The starting design is an antibody Fv that sits against a largely helical face of a bacterial hemerythrin family protein, held mainly by its VH loops.

Target sequence: MSAIAWNDELELGLPLVDEQHRRLIDRYNELAAAYRRREPDDDLAQRLGILLECAVVHFNSEEALMASLGYAGLEEHREEHQDLLQRVRRFQAALAEGRQTITLPVLQYLQHWLLGHVRGADSDFARAARRLAAEALVAQPS

Starting design: VH: EVQLVESGGGLVQPGGSLRLSCAASGFDVFDKQMHWVRQAPGKGLEWVASIRVYSERTYYADSVKGRFTISADTSKNTAYLQMNSLRAEDTAVYYCARLGDDRALDYWGQGTLVTVSS VL: DIQMTQSPSSLSASVGDRVTITCRASQSINNALAWYQQKPGKAPKLLIYSASSLQSGVPSRFSGSRSGTDFTLTISSLQPEDFATYYCQQGKRSPFTFGQGTKVEIK

Backbone model:
């Protein structure tokens, strides 16, 4: 599984959000690299846990920012976050009970979700936030 | 140059099935929400279904839930609406539309007619 | 589900008239309200997004406003090409419900 390389398409122009996305991508890349090195299943599960903890912090921070700006898409965005967290937590329980292992399809799902969320839903929010700021600047002066 | 083109409409008997396609160009459906909206003859607009492709999240109007399935194929940049157990009240022009970043449907196809009749 | 109550269901007006159409949401939708114009045999066309923002290419005689959960589309001086049906839609969450429409007819 290829690492996610940071690039301009991932830059949203919101410094805190961009830094948090970099951290998420780093944690995903570490998990993917550990999988390629054939690390033991317990070590992979621990790395998934670290990625999930990073995601929870980021989701909470992002939702708070959306709430403070009155972003109309907040509720749907929060639902998307909750759906991922629920799916991953169910998978973590299955890992702990030995019913599942971390596989290439699992890594592909996480990669596609992360890239799609950043490029799609988070990018929509960033553009909306910038338009509100731009409208405020045009409205200011006189 | 964003463009949406629906196809697959036609005449079908009650209880039948039909699959609509919405071919997109000028953007990647992976990054957007794709919506289906229908309009029965002489009636208003009714929202039908939506999909966010990367997360596989789908939503349906109560009137179609359990009978219709929205999906997408990113390799063809196309959204689909599988319509099963069709009823006469499903007769409508079906539009596909894209949700813009301002949460409005900013681009629409020209629609495809579905007629459900014996 | 969020209900969108649109009024009037139809109106008659003359060229040059000021026309006002209203839409009420059953709960807060912040500014996630869009207005569409539809002419017979055509797909709907986005006019206003985010309650008050004019879509590119839409004439400046169209404007939108918000007061709480009440939204208004105004056409400041009606033109012949504005005789159409107008719909509001909330964009806050699924299902993305529409108002029932307002047909604007020539008097």
């Amino acid at each position: 599984m290829s690492a996610i390389a940071w690039n301009d398409e991932l830059e949203l122009g919101l410094p805190l959000v961009d830094e948090q996305h970099r951290r998420l991508i780093d944690r995903y890349n570490e998990l993917a690299a550990a999988y390629r090195r054939r690390e033991p299943d317990d070590d992979l599960a621990q790395r998934l846990g670290i990625l999930l903890e990073c995601a929870v912090v980021h989701f909470n921070s992002e939702e708070a920012l959306m709430a403070s700006l009155g972003y109309a898409g907040l509720e749907e965005h929060r639902e998307e976050h909750q759906d991922l967290l629920q799916r991953v937590r169910r998978f973590q329980a299955a890992l702990a009970e030995g019913r599942q292992t971390i596989t290439l399809p699992v890594l592909q799902y996480l990669q596609h979700w992360l890239l799609g969320h950043v490029r799609g839903a988070d990018s929509d929010f960033a553009r909306a936030a910038r338009r509100l700021a731009a409208e405020a600047l045009v409205a200011q002066p006189s | 140059e964003v463009q949406l083109v629906e196809s697959g409409g036609g005449l079908v008997q009650p209880g039948g099935s039909l699959r609509l396609s919405c071919a997109a160009s000028g953007f990647d459906v992976f990054d957007k929400q794709m919506h289906w909206v229908r309009q029965a003859p002489g009636k208003g607009l009714e929202w039908v279904a939506s999909i966010r492709v990367y997360s596989e999240r789908t939503y349906y109007a109560d009137s179609v839930k359990g009978r219709f399935t929205i999906s997408a194929d990113t390799s063809k940049n196309t959204a689909y609406l599988q319509m099963n157990s069709l009823r006469a009240e499903d007769t409508a022009v079906y539009y596909c539309a894209r949700l813009g970043d301002d949460r409005a449907l900013d681009y629409w196809g020209q629609g495809t007619l579905v007629t459900v009749s014996s | 589900d969020i209900q969108m109550t649109q009024s009037p269901s139809s109106l008659s007006a003359s060229v040059g008239d000021r026309v006002t159409i209203t839409c009420r949401a059953s709960q807060s939708i912040n500014n996630a309200l869009a207005w569409y114009q539809q002419k017979p045999g055509k797909a709907p066309k986005l006019l206003i997004y985010s309650a008050s923002s004019l879509q590119s290419g839409v004439p400046s005689r169209f404007s939108g406003s918000r007061s709480g959960t009440d939204f208004t589309l105004t056409i400041s001086s009606l033109q012949p090409e504005d005789f159409a049906t107008y719909y509001c839609q909330q964009g806050k969450r699924s299902p993305f419900t529409f108002g029932q429409g307002t047909k604007v007819e020539i008097k």

All structures and binding outcomes here are computed predictions, not measurements. Numbering runs sequentially along each chain. Binder residues are marked VH or VL, and all others belong to the target.

In CDR-H2, VH Tyr54 lies against Glu80, Trp113, Gly116 and His117, while VH Phe30 of CDR-H1 covers His112 and Gly116. Much of the rest is charge pairing: basic binder residues meet Glu75, Glu76, Glu79, Asp83 and Asp124, and acidic ones meet Arg119, Arg127 and Arg131. This design is the first running best.

## Round 1

What VH Phe30→Tyr with VH Asp102→Phe does to predicted binding is weaken it. The tyrosine stays on Gly116 but trades packing against His112 for a hydrogen bond to its backbone. The new phenylalanine rests on Ala128 and Arg131, replacing a salt bridge to Arg131. Nonpolar contact may be a poor substitute for that charge pair, though either mutation could be responsible.

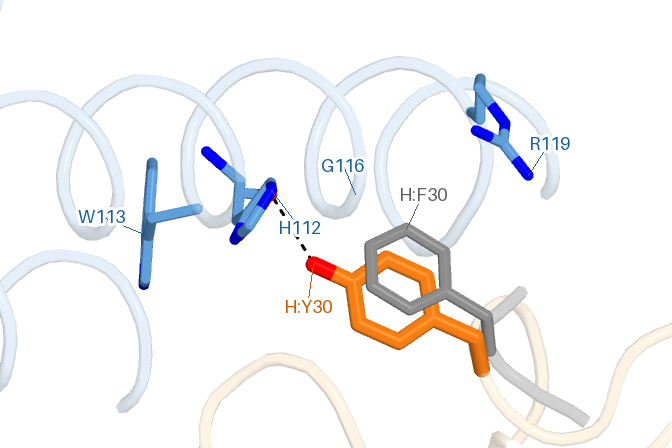
VH Phe30→Tyr beside His112 and Gly116, with the old side chain gray, the new one orange and target residues blue. Dashes in these pictures mark polar contacts in a single prediction; the discussion ignores those that don't recur across predictions.

## Round 2

VH Arg52→Leu with VH Glu56→Lys is predicted to leave the binder holding the target far less tightly. The arginine lay against Ala121 and paired with Asp124, whereas the glutamate only grazed Arg87. The variant cannot be placed reliably, perhaps because leucine forfeits the salt bridge or lysine repels Arg87.

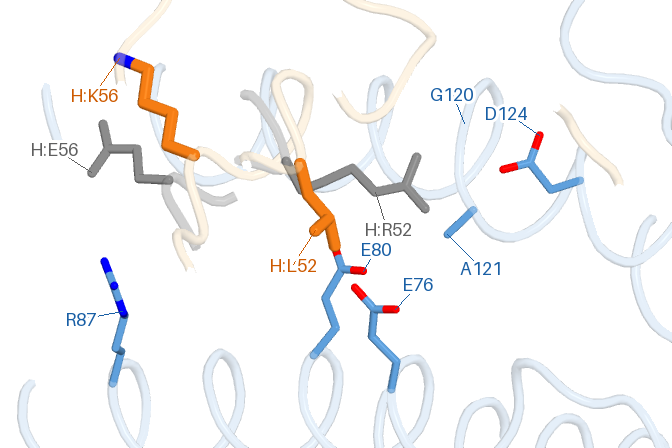
VH Arg52→Leu and VH Glu56→Lys, laid onto the earlier pose, with Arg87, Ala121 and Asp124.

## Round 3

Against the running best, VL Ala32→Gly with VL Arg93→Ser likely ties on predicted binding. Glycine, like alanine, only brushes Ala72. Serine gives up the salt bridge to Glu75, which therefore seems dispensable. Ties, like losses, are not carried forward.

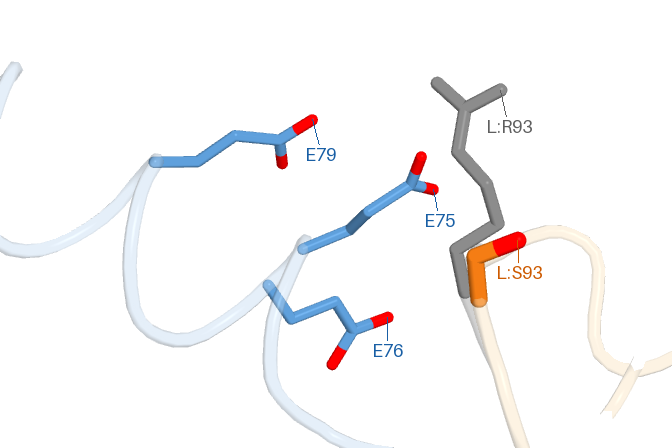
VL Arg93→Ser near Glu75, Glu76 and Glu79.

## Round 4

VH Tyr54→Asp with VL Tyr49→His greatly weakens predicted binding, and no dependable pose emerges. VL Tyr49 scarcely reached Arg131, but VH Tyr54 packed broadly and hydrogen-bonded to Glu80 and His117. Replacing that ring with a negative charge beside Glu80 is the likelier cause.

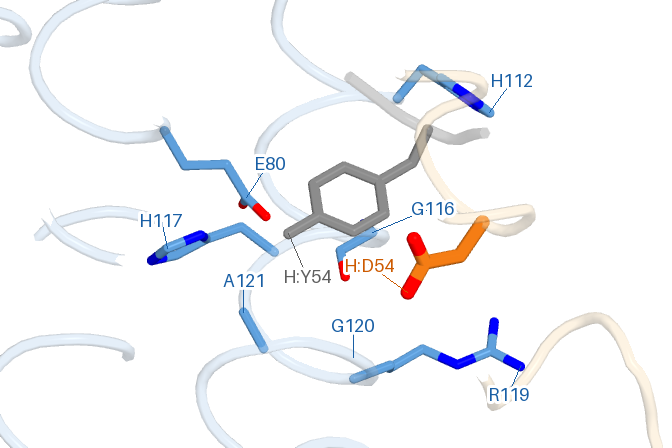
VH Tyr54→Asp with Glu80, Gly116 and His117.

## Round 5

VH Phe30→Tyr with VH Gln33→Lys is expected to leave binding about as tight as before. The tyrosine keeps the ring's packing and adds a hydrogen bond to the His112 backbone, while lysine turns a hydrogen bond with Glu76 into a salt bridge. Losses elsewhere, including the bond from VH Tyr59 to Glu79, may offset these gains.

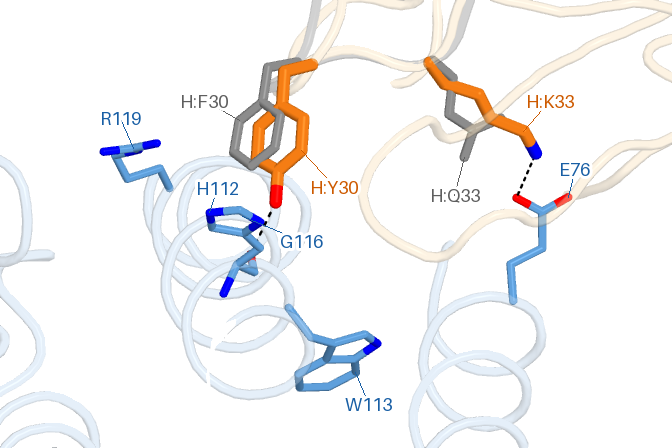
VH Phe30→Tyr and VH Gln33→Lys with Glu76, His112 and Gly116.

## Round 6

Against the running best, VH Gln33→Lys with VL Lys92→Tyr wins on predicted binding. VH Lys33 both pairs with Glu76 and packs against it, and VL Tyr92 lies on Glu75, which the old lysine hardly reached. Closer packing on this acidic patch plausibly outweighs the loss of the VH Arg52 salt bridge to Asp124, though neither mutation can be credited alone. Both are carried forward.

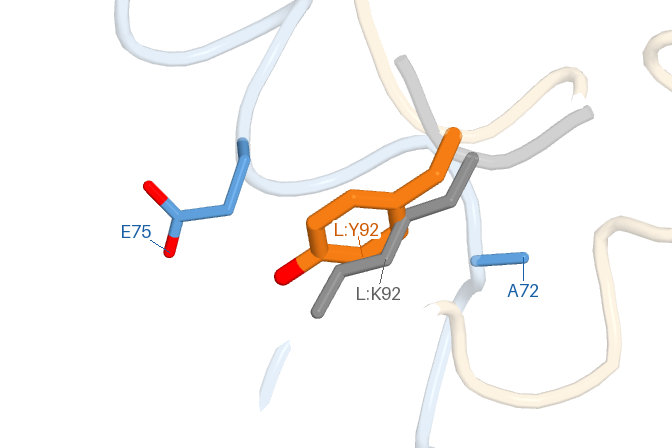
VL Lys92→Tyr beside Ala72 and Glu75.

## Round 7

VL Tyr49→Lys with VL Arg93→Lys leaves predicted binding essentially as it is. The first mutation removes a glancing contact with Arg131. The second keeps the positive charge but loses the salt bridge to Glu75, again suggesting that this pair contributes little.

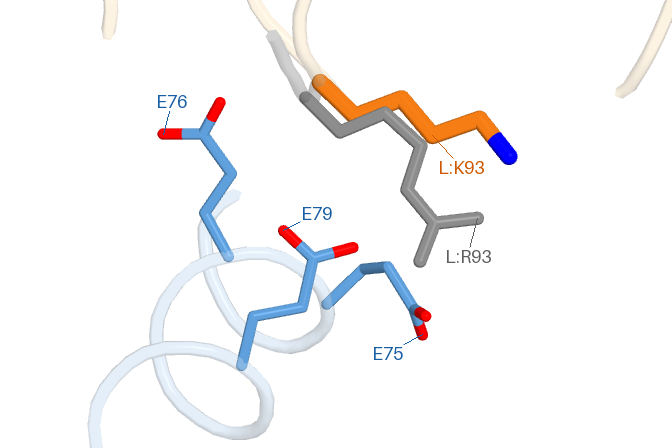
VL Arg93→Lys near Glu75, Glu76 and Glu79.

## Round 8

VH Tyr54→Asn leaves the modelled binder holding far less tightly, with no reliable placement. Asparagine is neutral and can form hydrogen bonds, so polarity alone seems insufficient here. It is probably too small to span Glu80, Trp113, Gly116 and His117 as the ring does.

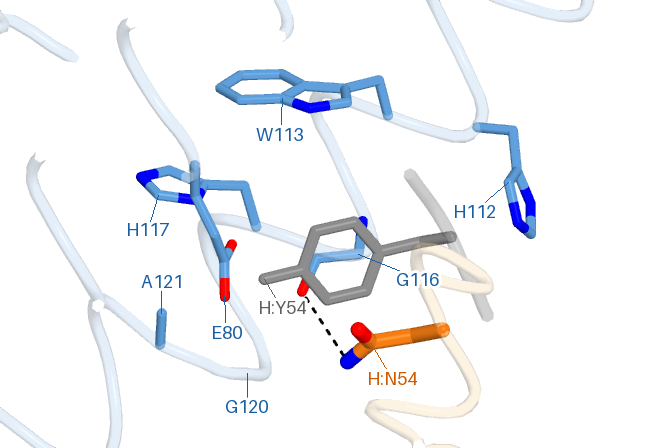
VH Tyr54→Asn with Glu80, Trp113, Gly116 and His117.

## Round 9

Against the running best, VH Tyr54→Gly with VH Gly100→Asn loses heavily on predicted binding. The new glycine makes a backbone hydrogen bond to His112, but the ring's packing and its bond to Glu80 vanish. The asparagine finds no lasting partner where VH Gly100 skimmed Asp124. The missing ring is again the probable cause.

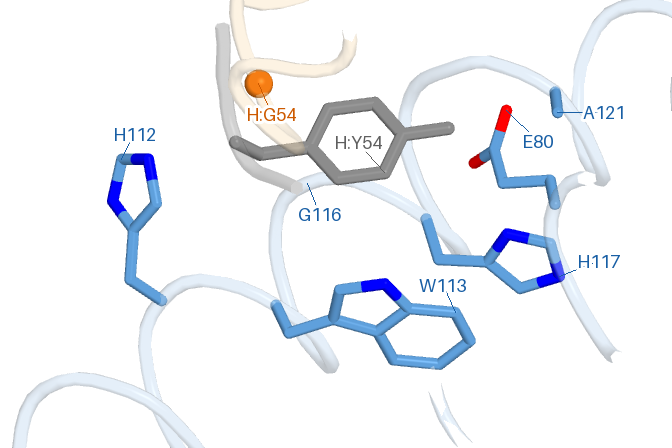
VH Tyr54→Gly with Glu80, His112, Trp113 and His117.

## Round 10

What VL Ala32→Val with VL Arg93→Tyr does to computed binding is weaken it. Valine packs more closely on Ala72, while tyrosine loses the salt bridge to Glu75 and finds no replacement. Losing that bridge was tolerated earlier, so the contacts do not readily explain this result.

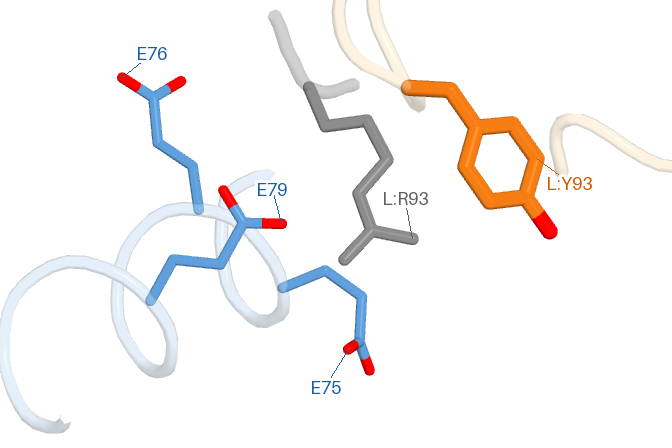
VL Arg93→Tyr near Glu75, Glu76 and Glu79.

## Round 11

VH Tyr54→Ile is predicted to leave the binder far more loosely bound. Isoleucine settles on Arg119 instead of the tyrosine's site, and the pose shifts, pulling VH Phe30 off His112 and Gly116. A branched hydrophobic side chain apparently cannot stand in for a flat ring with a hydroxyl.

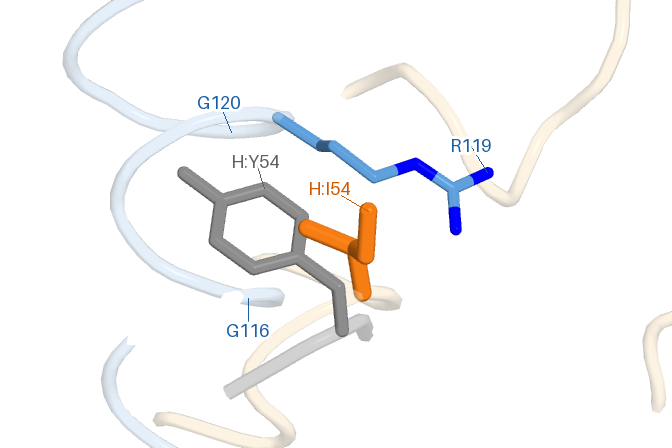
VH Tyr54→Ile with Gly116, Arg119 and Gly120, the old binder laid onto the new pose.

## Round 12

Against the running best, VH Ser55→Asn with VL Ser52→Leu loses by a wide margin on predicted binding. VH Ser55 lightly touched Glu80, Asp83, Arg87, Tyr109 and Trp113. Asparagine brushes only Glu80, and VH Glu56 comes off Tyr109. VL position 52 has no stable target contact before or after. The serine's site may need a small residue, but these modest changes do not fully explain the loss.

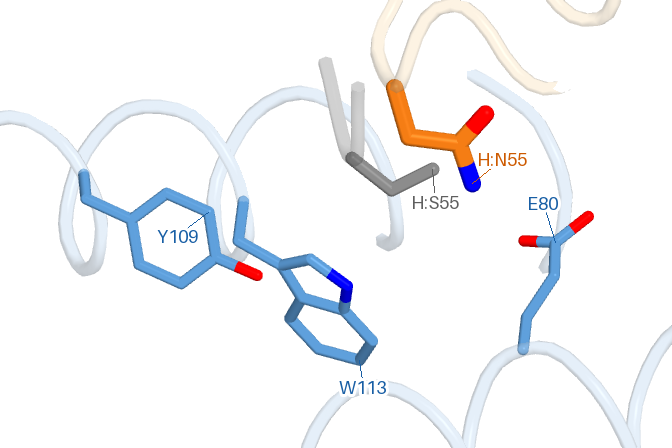
VH Ser55→Asn with Glu80, Tyr109 and Trp113.

## Round 13

VH Lys32→Asp sharply weakens predicted binding, and the pose becomes uncertain. The lysine formed a salt bridge with Asp124, so reversing its charge presumably turns attraction into repulsion.

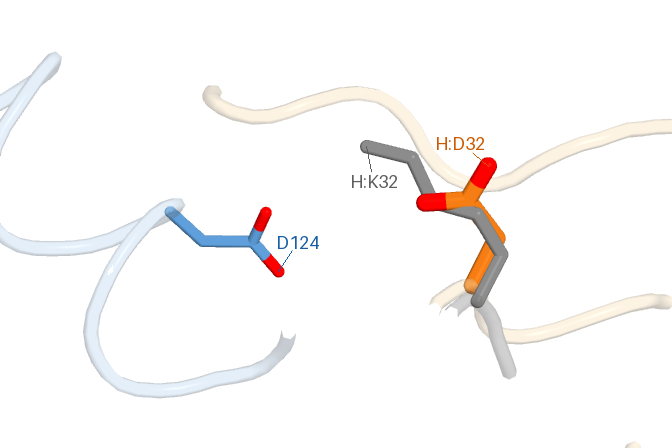
VH Lys32→Asp with Asp124.

## Round 14

VH Asp28→Ser is expected to leave the binder holding about as tightly. The salt bridge to Arg119 disappears, and serine puts nothing in its place. Charge pairs can be worth little when water serves both partners nearly as well, as may be the case here.

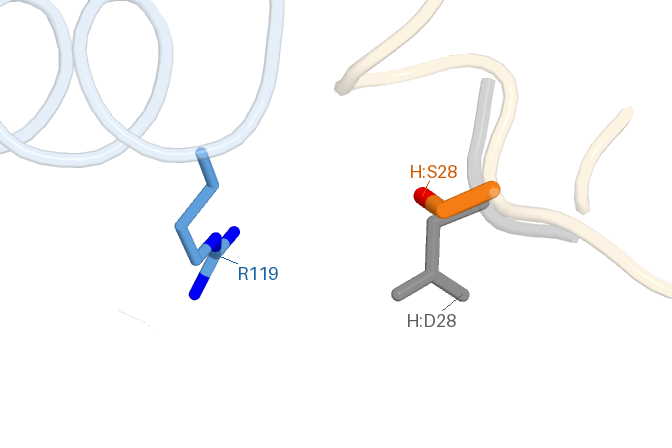
VH Asp28→Ser with Arg119.

## Round 15

Against the running best, VH Asp31→Ile with VL Asn30→Ser wins by a wide margin on predicted binding. Isoleucine drops the salt bridge to Arg119 but still packs against it, and serine keeps the asparagine's contact with Ala72. A nonpolar side chain may suit the hydrocarbon stem of Arg119 and cost less to remove from water. Still, no new contact explains the gain, and neither mutation is tested alone. Both are carried forward.

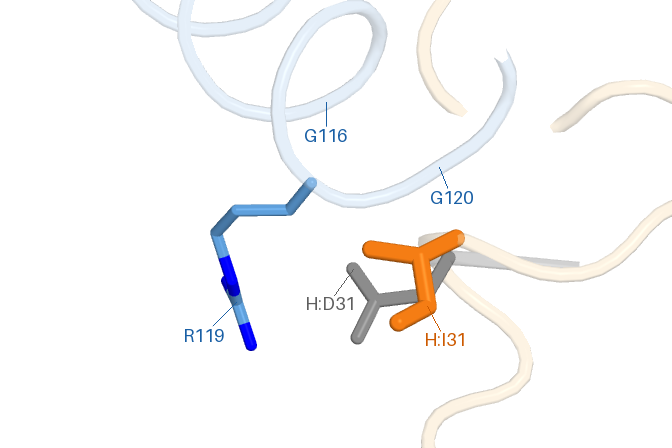
VH Asp31→Ile with Gly116, Arg119 and Gly120.

## Round 16

VL Ala32→Gly leaves modelled binding about where it is. Either residue only grazes Ala72, so the methyl group seems to matter little. A salt bridge appears between VH Glu56 and Arg87 without evident benefit.

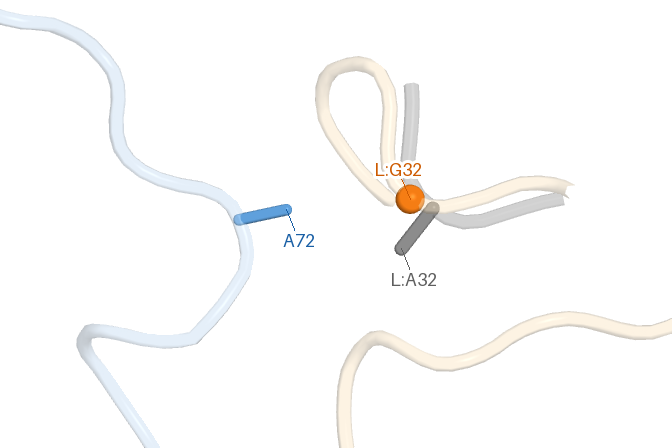
VL Ala32→Gly beside Ala72.

## Round 17

VH Arg103→Gln is predicted to leave the binder holding the target more tightly. Arginine rested on Gly73 and paired with Glu76. Glutamine hydrogen-bonds to Glu76 and packs across Ala72, Gly73 and Glu76, while VH Ile31 gains contact with Gly120. With VH Lys33 already supplying a countercharge for Glu76, a shorter, neutral side chain may fit better. The mutation is carried forward.

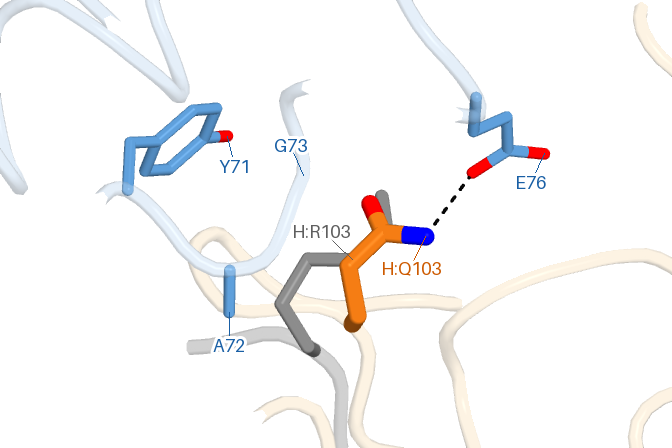
VH Arg103→Gln with Tyr71, Ala72, Gly73 and Glu76.

## The resulting design

Best design overall: VH: EVQLVESGGGLVQPGGSLRLSCAASGFDVFIKKMHWVRQAPGKGLEWVASIRVYSERTYYADSVKGRFTISADTSKNTAYLQMNSLRAEDTAVYYCARLGDDQALDYWGQGTLVTVSS VL: DIQMTQSPSSLSASVGDRVTITCRASQSISNALAWYQQKPGKAPKLLIYSASSLQSGVPSRFSGSRSGTDFTLTISSLQPEDFATYYCQQGYRSPFTFGQGTKVEIK

It carries VH Asp31→Ile, VH Gln33→Lys, VH Arg103→Gln, VL Asn30→Ser and VL Lys92→Tyr. Its interface is modelled with confidence, and its predicted binding is far stronger than that of the starting design.

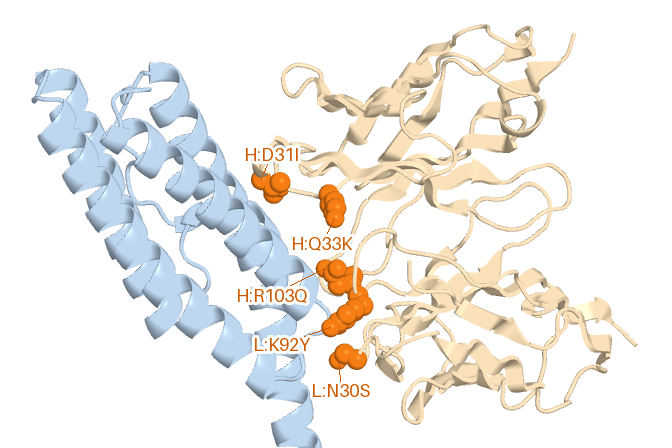
The final complex, with the target pale blue, the binder pale orange and side chains that differ from the start as orange spheres.

## What the target wants

The predictions favor an interface built on VH Tyr54, which covers Trp113, Gly116 and His117 and bonds to Glu80, and on a positive VH Lys32 facing Asp124. At Glu76, they favor neutral VH Gln103 alongside VH Lys33. That lysine is supported together with aromatic VL Tyr92 on Glu75, just as nonpolar VH Ile31 on Arg119 is supported together with small VL Ser30.

They argue against small or aliphatic replacements for VH Tyr54 and against an acid at VH position 32. Less certainly, since the evidence comes from paired mutations, they favor keeping VH Arg52, VH Ser55 and VH Asp102, and avoiding VL Val32 combined with VL Tyr93. The salt bridges from VH Asp28 and VL Arg93 appear expendable: on this highly charged surface, the predictions reward some charge pairs and are indifferent to others.